An aspartate on a helix of the ribonuclease VapC lay in the midst of the site studied here, with hydrophobic and charged side chains around it. The binder was a nanobody of 117 residues. Structures and verdicts on binding all came from predictions of the interface, not from measurement.

Target sequence: MNYLLDTNVVSELRKPARRADKAVRSWIAARAPADLYLSAITLLEIELGIARLSRRDGTQSDRLRSWLENDLLDVFNGRILPVDVPVARHAGRLHVPDPRPERDALIAATATAHHMTVVTRNAADFEPMQVSVTNPWL

Starting nanobody: QVQLQESGGGLVEAGGSLRLSCLGSGLYSYIYRNGWFRQAPGKEREFVASISDVRGRTNYADSVKGRFTISRDNAKNTVYLQMSSLKPEDTAVYYCAGKHLLFDIVWGQGTQVTVSS

Computed backbone of the complex, before any changes:
Amino acid sequence: MNYLLDTNVVSELRKPARRADKAVRSWIAARAPADLYLSAITLLEIELGIARLSRRDGTQSDRLRSWLENDLLDVFNGRILPVDVPVARHAGRLHVPDPRPERDALIAATATAHHMTVVTRNAADFEPMQVSVTNPWL
Amino acid sequence: QVQLQESGGGLVEAGGSLRLSCLGSGLYSYIYRNGWFRQAPGKEREFVASISDVRGRTNYADSVKGRFTISRDNAKNTVYLQMSSLKPEDTAVYYCAGKHLLFDIVWGQGTQVTVSS
């Protein structure tokens, strides 16, 4: 079973063990690392967060940059999925009949194209897009 | 779970060489970055060397550059620290460390290196 981690899962994993949700940590620990993937959209969201944070707190922004470059990208090397032509075409179709949040549609389309389950705290946001979803907080 | 076990420590004369090994074990043991640290009596644990499993990038503390080499054998799931030109100030307990999927640090139990003058 292959899993596409939403950004909120990745953010939870960055927390020190004592502050991270224990169910999320247990869920991740029970998976083979090779079955865990990210979307390029998650990198977009992390880069945006770093850029926003740099305007308020450069020290914290540098720490987040270091974690991205030295931890996240190494862990998921070879398992970060692009928004390619099939994904873009499917994501476009998800907006009809009902418009969706743009980034969620791209993540859902990525999961569909690769036969993956979306892992997220916000399962309700993904369920209308007919993608397999699990919430590790439950 | 993930476990790290050091070996290869011992007593060695100044100017000598020693090779430390760190064997990783455990189900789903994905260590993406390995390192060596050391702690002399009464001092804080200090960084010695690191290697990224995926890219092979290495980093060294200034005090060991040119004398120590970190390497990894993925087939054996083992990390090495080759120590050369050893000095009495290299005397310490050497700890293997690894970062795994949960971004936690896993530590070995340590191996003593004693360099006699």
């Amino acid at each position: 079973m292959n899993y596409l981690l939403d950004t909120n899962v990745v953010s939870e994993l960055r927390k020190p063990a004592r502050r991270a949700d224990k169910a999320v940590r247990s869920w991740i620990a029970a998976r083979a690392p090779a079955d865990l993937y990210l979307s390029a959209i998650t990198l977009l969201e992390i880069e945006l967060g770093i850029a926003r944070l740099s305007r308020r707190d450069g020290t914290q922004s540098d720490r987040l940059r270091s974690w991205l470059e030295n931890d996240l990208l190494d862990v998921f090397n070879g398992r970060i999925l692009p928004v390619d032509v099939p994904v873009a075409r499917h994501a476009g179709r998800l907006h009809v009949p009902d418009p969706r949040p743009e980034r969620d549609a791209l993540i859902a389309a990525t999961a569909t194209a690769h036969h993956m389950t979306v892992v997220t705290r916000n399962a309700a946001d993904f369920e209308p897009m007919q993608v397999s979803v699990t919430n590790p907080w439950l | 779970q993930v476990q790290l076990q050091e070996s290869g420590g011992g007593l060695v004369e100044a100017g000598g060489s020693l090779r430390l090994s760190c064997l990783g074990s455990g189900l789903y043991s994905y260590i993406y970055r390995n390192g060596w640290f050391r702690q002399a009596p009464g001092k804080e644990r200090e960084f010695v060397a690191s290697i990224s499993d995926v890219r092979g990038r290495t980093n060294y503390a200034d005090s060991v550059k040119g004398r120590f080499t970190i390497s990894r054998d993925n087939a054996k799931n083992t990390v090495y620290l080759q120590m050369s030109s050893l000095k009495p100030e290299d005397t310490a307990v050497y700890y293997c460390a690894g970062k795994h999927l949960l971004f936690d640090i896993v530590w070995g139990q340590g191996t003593q290196v004693t360099v006699s003058s």

Residues are numbered sequentially along each chain, not by an antibody scheme. The aspartate was the target's Asp71, and at the start it met Tyr32 and Arg33 from the nanobody's CDR1 loop and Lys99 and Phe103 from CDR3. CDR2 reached the target's Asp74 and Asn77. Each trial changed the template, meaning the best design so far, and was compared with it.

## Trial 1: Tyr28 and Phe103

Changing Tyr28 to Trp in CDR1 and Phe103 to Leu in CDR3 lowered predicted affinity. Tyr28 had made no lasting contact, whereas the Phe103 ring had rested against the target's Leu13, Trp67, Asp71, Leu72 and Val75. The smaller leucine may have covered that largely hydrophobic patch less well, but the variant could not be placed reliably and either change could have been responsible.

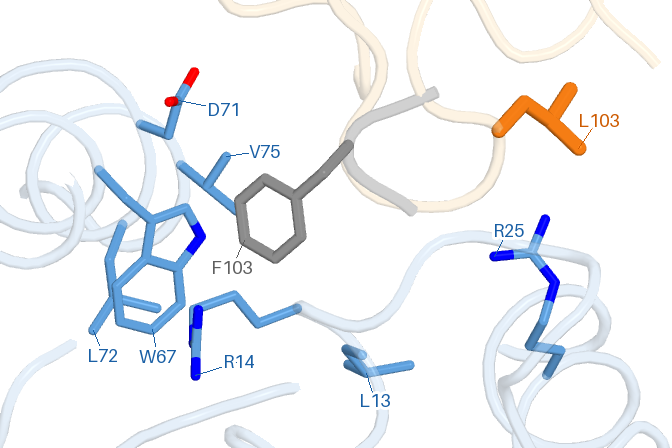
Phe103 to Leu, overlaid on the template's pose near the target's Leu13, Trp67 and Val75, with the old side chain gray, the new one orange and target residues blue. Throughout, dashed lines are the polar contacts of just the one model drawn; the text counts only contacts that most of the models share.

## Trial 2: Ser52 and Phe103

With Ser52 to Tyr in CDR2 alongside Phe103 to Leu, computed binding went down. Ser52 had only grazed the target's Asp74, and a bulky ring might have crowded it. The leucine shared with trial 1 was also a suspect, though it was not tested alone and this pose too was uncertain.

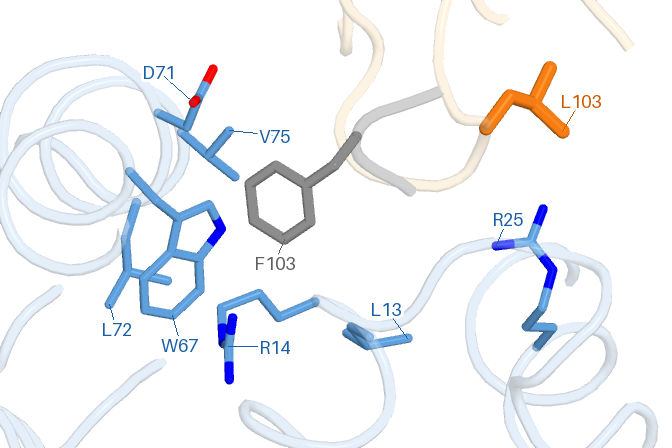
Phe103 to Leu, overlaid on the template's pose beside the target's Trp67, Asp71 and Leu72.

## Trial 3: Leu101

Leu101 to Ile, in CDR3, was predicted to be helpful. The leucine had touched the target's Ile28, Pro33 and Leu36; the isoleucine kept Pro33 and exchanged the others for Val75. Since the two are similarly hydrophobic, the gain probably came from shape, as isoleucine branches closer to the backbone. This design became the template.

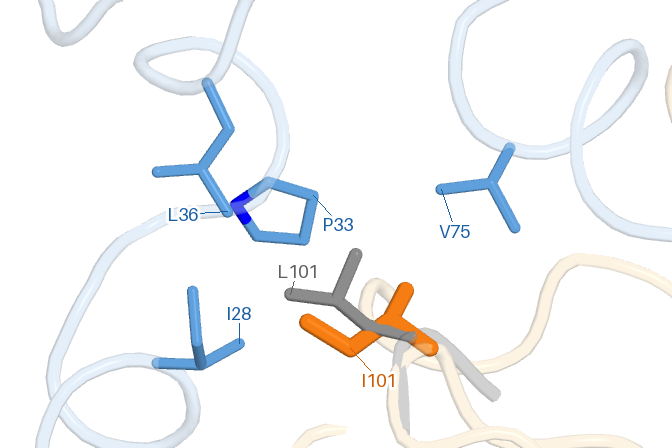
Leu101 to Ile among the target's Ile28, Pro33, Leu36 and Val75.

## Trial 4: Phe103 and Asp104

Phe103 to His and Asp104 to Asn, both in CDR3, made predicted binding much weaker. The pair put a more polar ring in place of the one on the hydrophobic patch and removed the charge that had paired with the target's Arg25. No dependable pose emerged, and the two effects could not be separated.

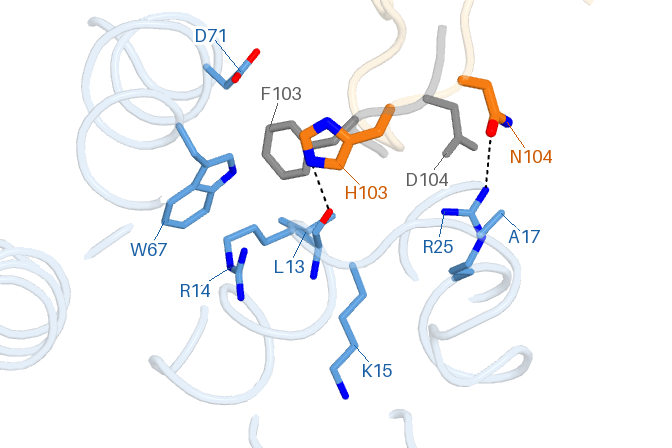
Phe103 to His and Asp104 to Asn, with the target's Leu13, Arg25, Trp67 and Asp71.

## Trial 5: Tyr32 and Leu102

After Tyr32 to Trp in CDR1 and Leu102 to Gln in CDR3, computed binding fell sharply. Tyr32 had hydrogen-bonded to the target's Asp71 while lying against Asp74 and Val75, and Leu102 had leaned on the target's Arg25 and Ile28. Tryptophan is larger and lacks the hydroxyl, while glutamine brings polarity to a nonpolar contact. Either might have unsettled the complex, whose arrangement was left in doubt.

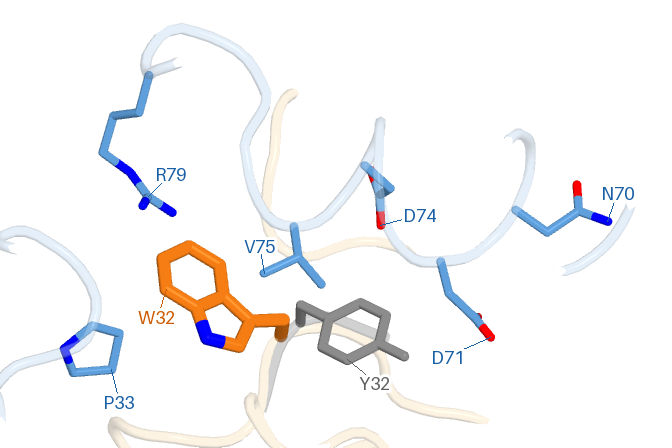
Tyr32 to Trp near the target's Asp71, Asp74 and Val75.

## Trial 6: Tyr32

Tyr32 to Asn, made alone, was predicted to be very harmful. Asparagine can donate hydrogen bonds, but it is probably too short to reach the target's Asp71 as tyrosine did, and it has no ring to lay against Val75. That remained an inference, because the variant had no trustworthy pose.

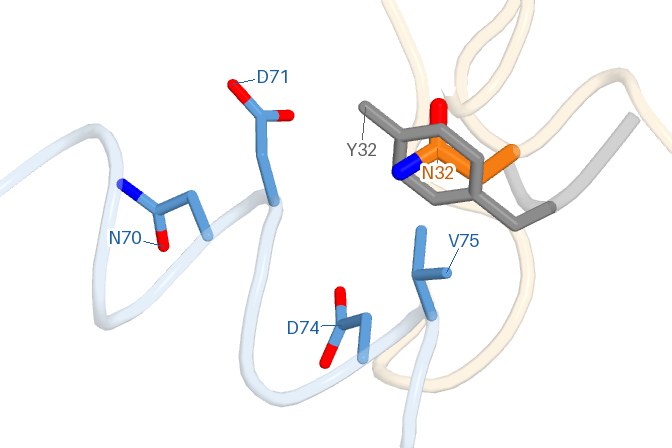
Tyr32 to Asn beside the target's Asn70, Asp71, Asp74 and Val75.

## Trial 7: Arg57 and Phe103

Predicted affinity was far lower with Arg57 to Lys in CDR2 and Phe103 to Lys in CDR3. In the template, Arg57 had formed a salt bridge with the target's Asp74. Lysine kept that charge without arginine's broad hydrogen-bonding tip, while the other lysine introduced a charge where a ring had been. The model could not settle on a placement, so the blame could not be assigned.

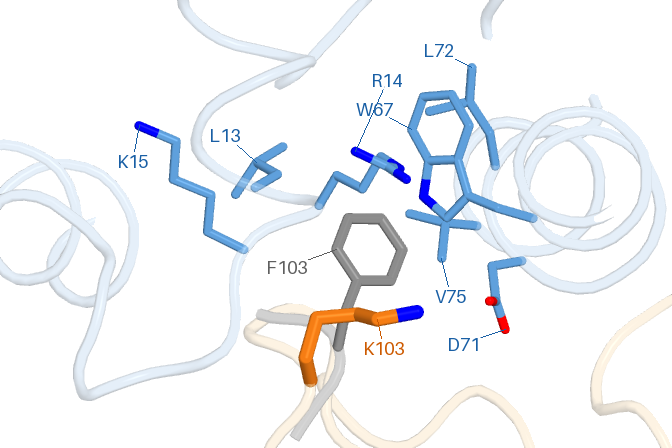
Phe103 to Lys, with the target's Leu13, Arg14, Trp67 and Asp71.

## Trial 8: Tyr32

Changing Tyr32 to Leu sent computed binding down steeply. Leucine could in principle have met the target's Val75, but it had no way to hydrogen-bond to Asp71 through its side chain. The pose was unreliable, yet the result suggested that hydrophobic bulk alone was not enough here.

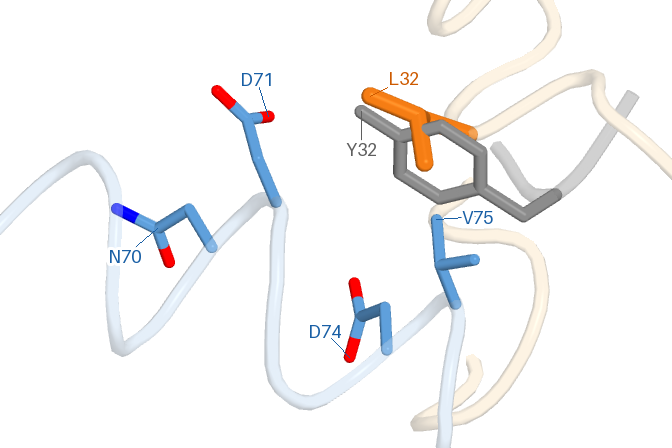
Tyr32 to Leu near the target's Asp71, Asp74 and Val75.

## Trial 9: Ser52 and Leu102

Ser52 to Leu together with Leu102 to Ile gave much weaker predicted binding. The first put a larger, nonpolar group beside the target's charged Asp74, and the second reshaped the side chain that had met its Arg25 and Ile28. With two changes and no credible pose, the cause stayed open.

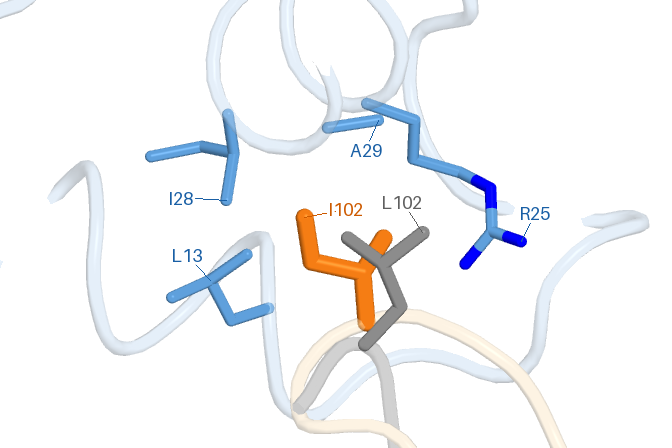
Leu102 to Ile beside the target's Leu13, Arg25, Ile28 and Ala29.

## Trial 10: Phe103

Phe103 to Arg was predicted to be harmful. The arginine left the hydrophobic patch, lay along the target's Arg14, hydrogen-bonded to that residue's backbone and formed a salt bridge with Asp71. Elsewhere, the backbone of the binder's Leu102 gained a hydrogen bond to the target's Arg25, while the binder's Val54 lost touch with the target's Asp74. The new polar contacts apparently did not repay what was lost.

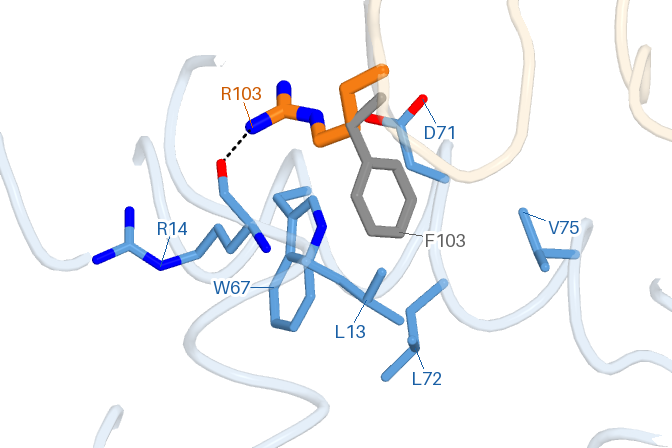
Phe103 to Arg, with the target's Arg14, Trp67 and Asp71.

## Trial 11: Tyr32

For Tyr32 to Lys, predicted affinity was much lower. A positive charge might have seemed suited to the target's Asp71 and Asp74, but no convincing pose was found. Taken with asparagine and leucine, this suggested that the position needed tyrosine's combination of a flat ring and a well-placed hydroxyl.

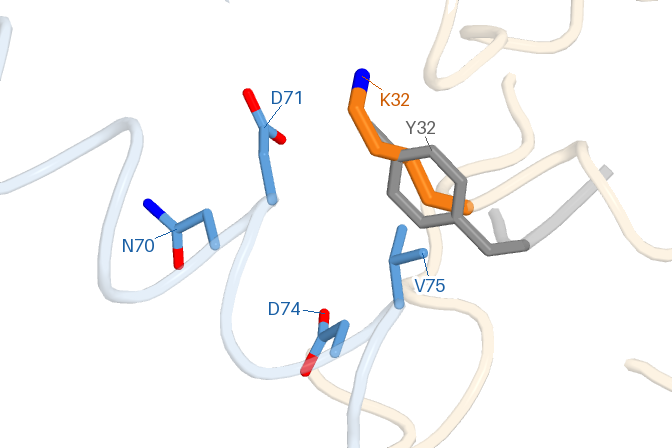
Tyr32 to Lys near the target's Asn70, Asp71 and Asp74.

## Trial 12: Tyr30 and Phe103

With Tyr30 to Arg in CDR1 and Phe103 to Asn in CDR3, computed binding went up. Arg30 kept the tyrosine's contacts in the template, hydrogen-bonding to the backbone of the target's Ala29 and Arg31 and resting on Pro33. Asn103 gave up the hydrophobic patch and hydrogen-bonded to the backbone of the target's Arg14 and Lys15, a role that suits a short, neutral amide. The binder's Leu102 also gained contact with the target's Ala29 and, through its own backbone, a hydrogen bond to Arg25. Neither change was tested alone, and both passed into the new template.

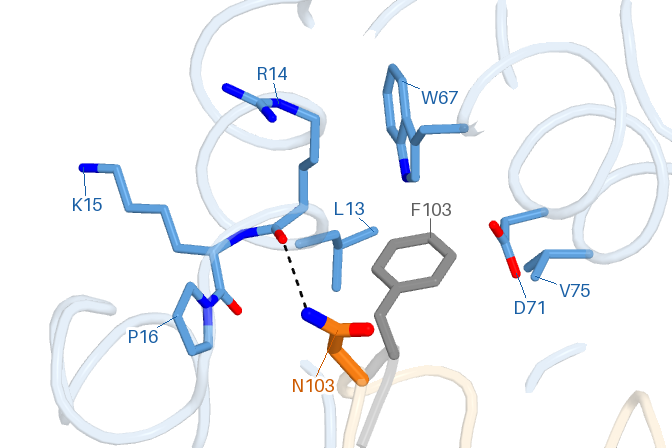
Phe103 to Asn beside the target's Arg14, Lys15 and Pro16.

## Trial 13: Arg33 and Lys99

Arg33 to Lys in CDR1 and Lys99 to Ser in CDR3 were together predicted to be very harmful. Both original residues had formed salt bridges with the target's Asp71, and Arg33 had also hydrogen-bonded to the backbone of its Asn70. Removing one charge and reshaping the other plausibly disrupted this cluster, although the variant's position was too uncertain to confirm it.

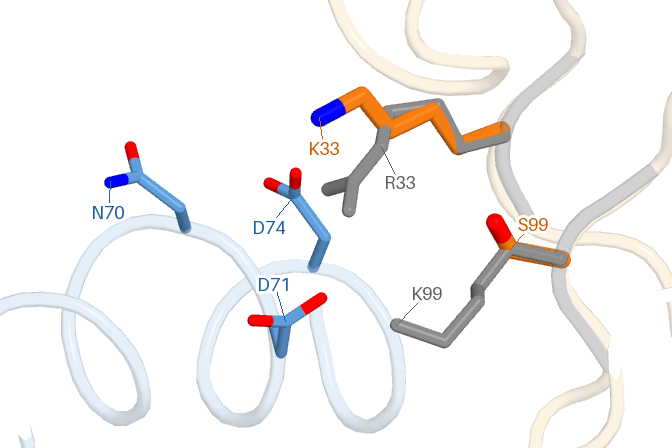
Arg33 to Lys and Lys99 to Ser, overlaid on the template's pose near the target's Asn70, Asp71 and Asp74.

## Trial 14: Ile101 and Asn103

Ile101 to Leu, combined with Asn103 to Met, left predicted binding far weaker. Leu101 touched the target's Ile28 as well as Pro33 and Val75, and the binder's Arg33 gained a salt bridge with the target's Asp74. Met103, however, lost the bonds to the target's backbone and merely lay against Asp71. That loss may have mattered, but the variant also undid the change from trial 3.

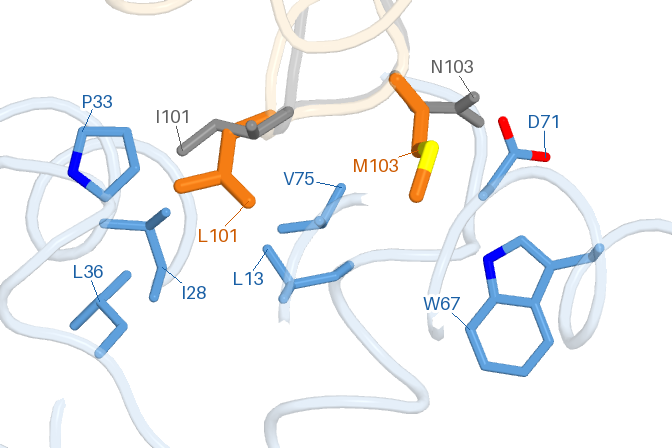
Ile101 to Leu and Asn103 to Met, with the target's Ile28, Pro33, Asp71 and Val75.

## Trial 15: His100

Computed binding dropped with His100 to Asp, in CDR3. Neither residue made steady contact, so the effect was presumably indirect. The binder's Ile101 shifted from the target's Pro33 to Leu13 and Phe76, and the binder's Asn103 lost its bond to the target's Lys15 backbone. At the target's Asp74, the binder's Arg57 lost its salt bridge while Arg55 gained a close contact.

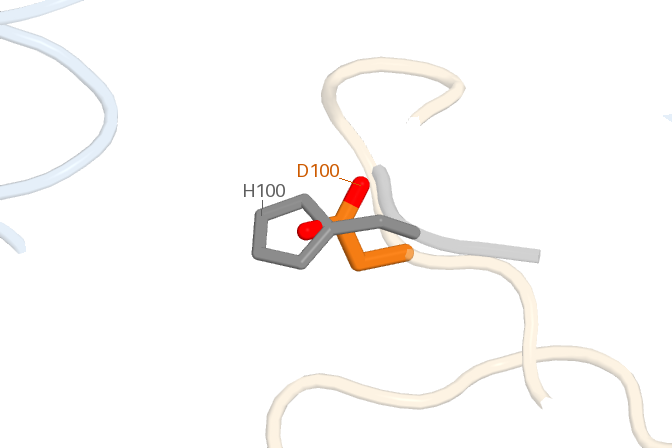
His100 to Asp, with no target residue near enough to be drawn.

## Trial 16: Asp53 and Val54

Asp53 to Leu and Val54 to Ser, both in CDR2, raised predicted affinity. Position 53 made no lasting contact before or after. Val54 had rested against the target's Asp74 and Asn77; the serine kept Asn77 and hydrogen-bonded to the Asp74 backbone. The binder's Arg55 gained contact with the target's Leu73, while the binder's Arg57 and Lys99 lost their salt bridges. The new hydrogen bond may have helped, as may removing a negative charge near an acidic surface. Both changes were carried into the template.

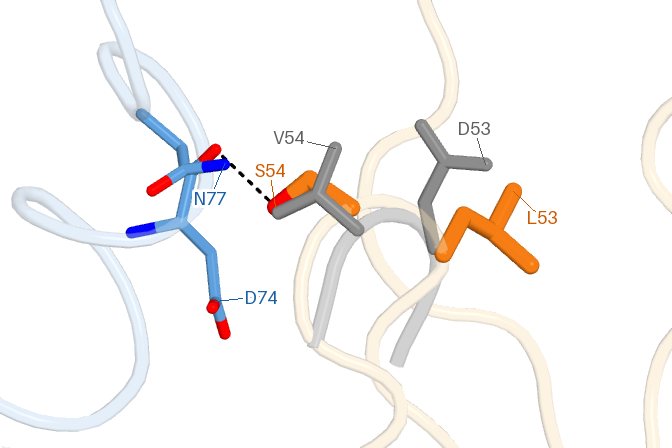
Val54 to Ser and Asp53 to Leu, with the target's Asp74 and Asn77.

## Trial 17: Ser29

Ser29 to Asn, in CDR1, was predicted to be harmless, leaving computed binding about the same. Both small polar side chains only brushed the target's Pro33, consistent with a position at the rim of the interface. The template kept its serine.

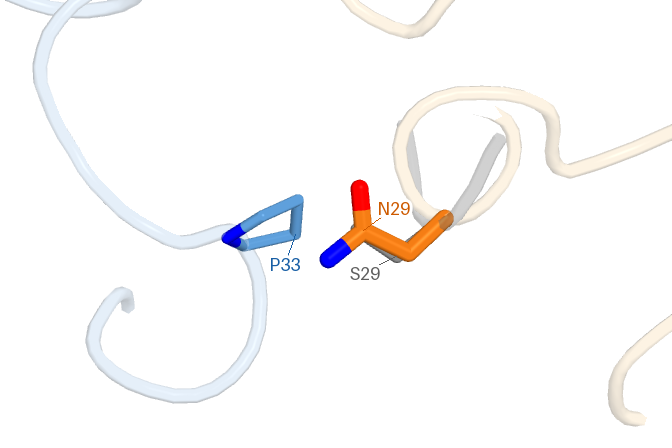
Ser29 to Asn beside the target's Pro33.

## Trial 18: Arg30 and Ser52

Predicted binding became much weaker with Arg30 to Pro and Ser52 to Thr. Proline, which cannot donate hydrogen bonds, lost those to the backbone of the target's Ala29 and Arg31 and only skimmed Pro33. The binder's Ile101 lost Pro33 as well. Thr52 kept the hydrogen bond that Ser52 by then made to the target's Asp74, and both it and the binder's Arg55 pressed against that residue. The binder's Lys99 regained its salt bridge with the target's Asp71. The contacts made proline the likelier cause, though it was not tested alone.

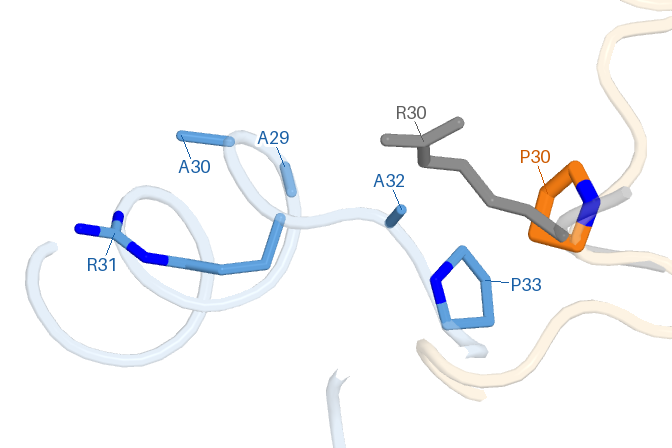
Arg30 to Pro, with the target's Ala29, Arg31 and Pro33.

## What the predictions favored

The best design came from trial 16. It carried Tyr30 to Arg, Asp53 to Leu, Val54 to Ser, Leu101 to Ile and Phe103 to Asn, with a confidently modelled interface and far stronger predicted binding than the start.

Final nanobody: QVQLQESGGGLVEAGGSLRLSCLGSGLYSRIYRNGWFRQAPGKEREFVASISLSRGRTNYADSVKGRFTISRDNAKNTVYLQMSSLKPEDTAVYYCAGKHILNDIVWGQGTQVTVSS

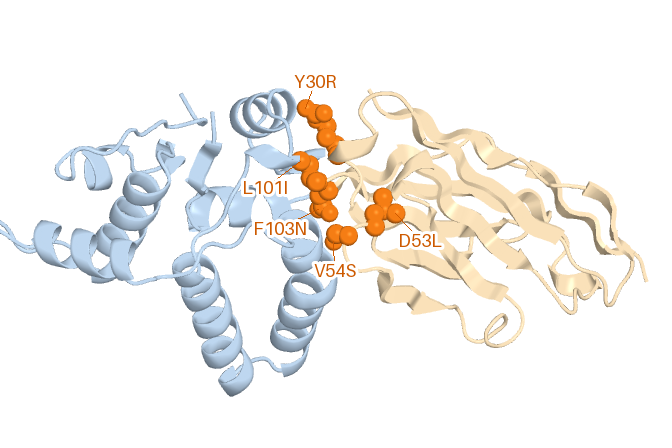
The final complex, with the target pale blue, the binder pale orange and side chains that differ from the start as orange spheres.

Around the target's Asp71, the predictions favored tyrosine at binder position 32, bonding to the aspartate and covering Val75. Along the same stretch of the target, they favored serines at binder positions 52 and 54 bonding to Asp74, with the binder's Arg55 pairing with that charge and its Arg33 and Arg57 bonding to the target's Asn70.

In CDR3, they favored isoleucine at 101 against the target's Pro33 and Val75. The best design also kept leucine at 102 against the target's Arg25, Ile28 and Ala29, and aspartate at 104 opposite Arg25. Exposed target backbone was served by the binder's Asn103 at Arg14 and Lys15 and its Arg30 at Ala29 and Arg31, two changes supported only as a pair.

The clearest things to avoid were replacing Tyr32, placing arginine at 103 and placing aspartate at 100. Larger side chains at 52, proline at 30 and disturbing Arg33 and Lys99 were also disfavored, though only in paired changes. Overall, the predictions favored well-fitted hydrophobic side chains flanked by hydrogen bonds to the target's backbone, and an extra salt bridge was no guarantee of improvement.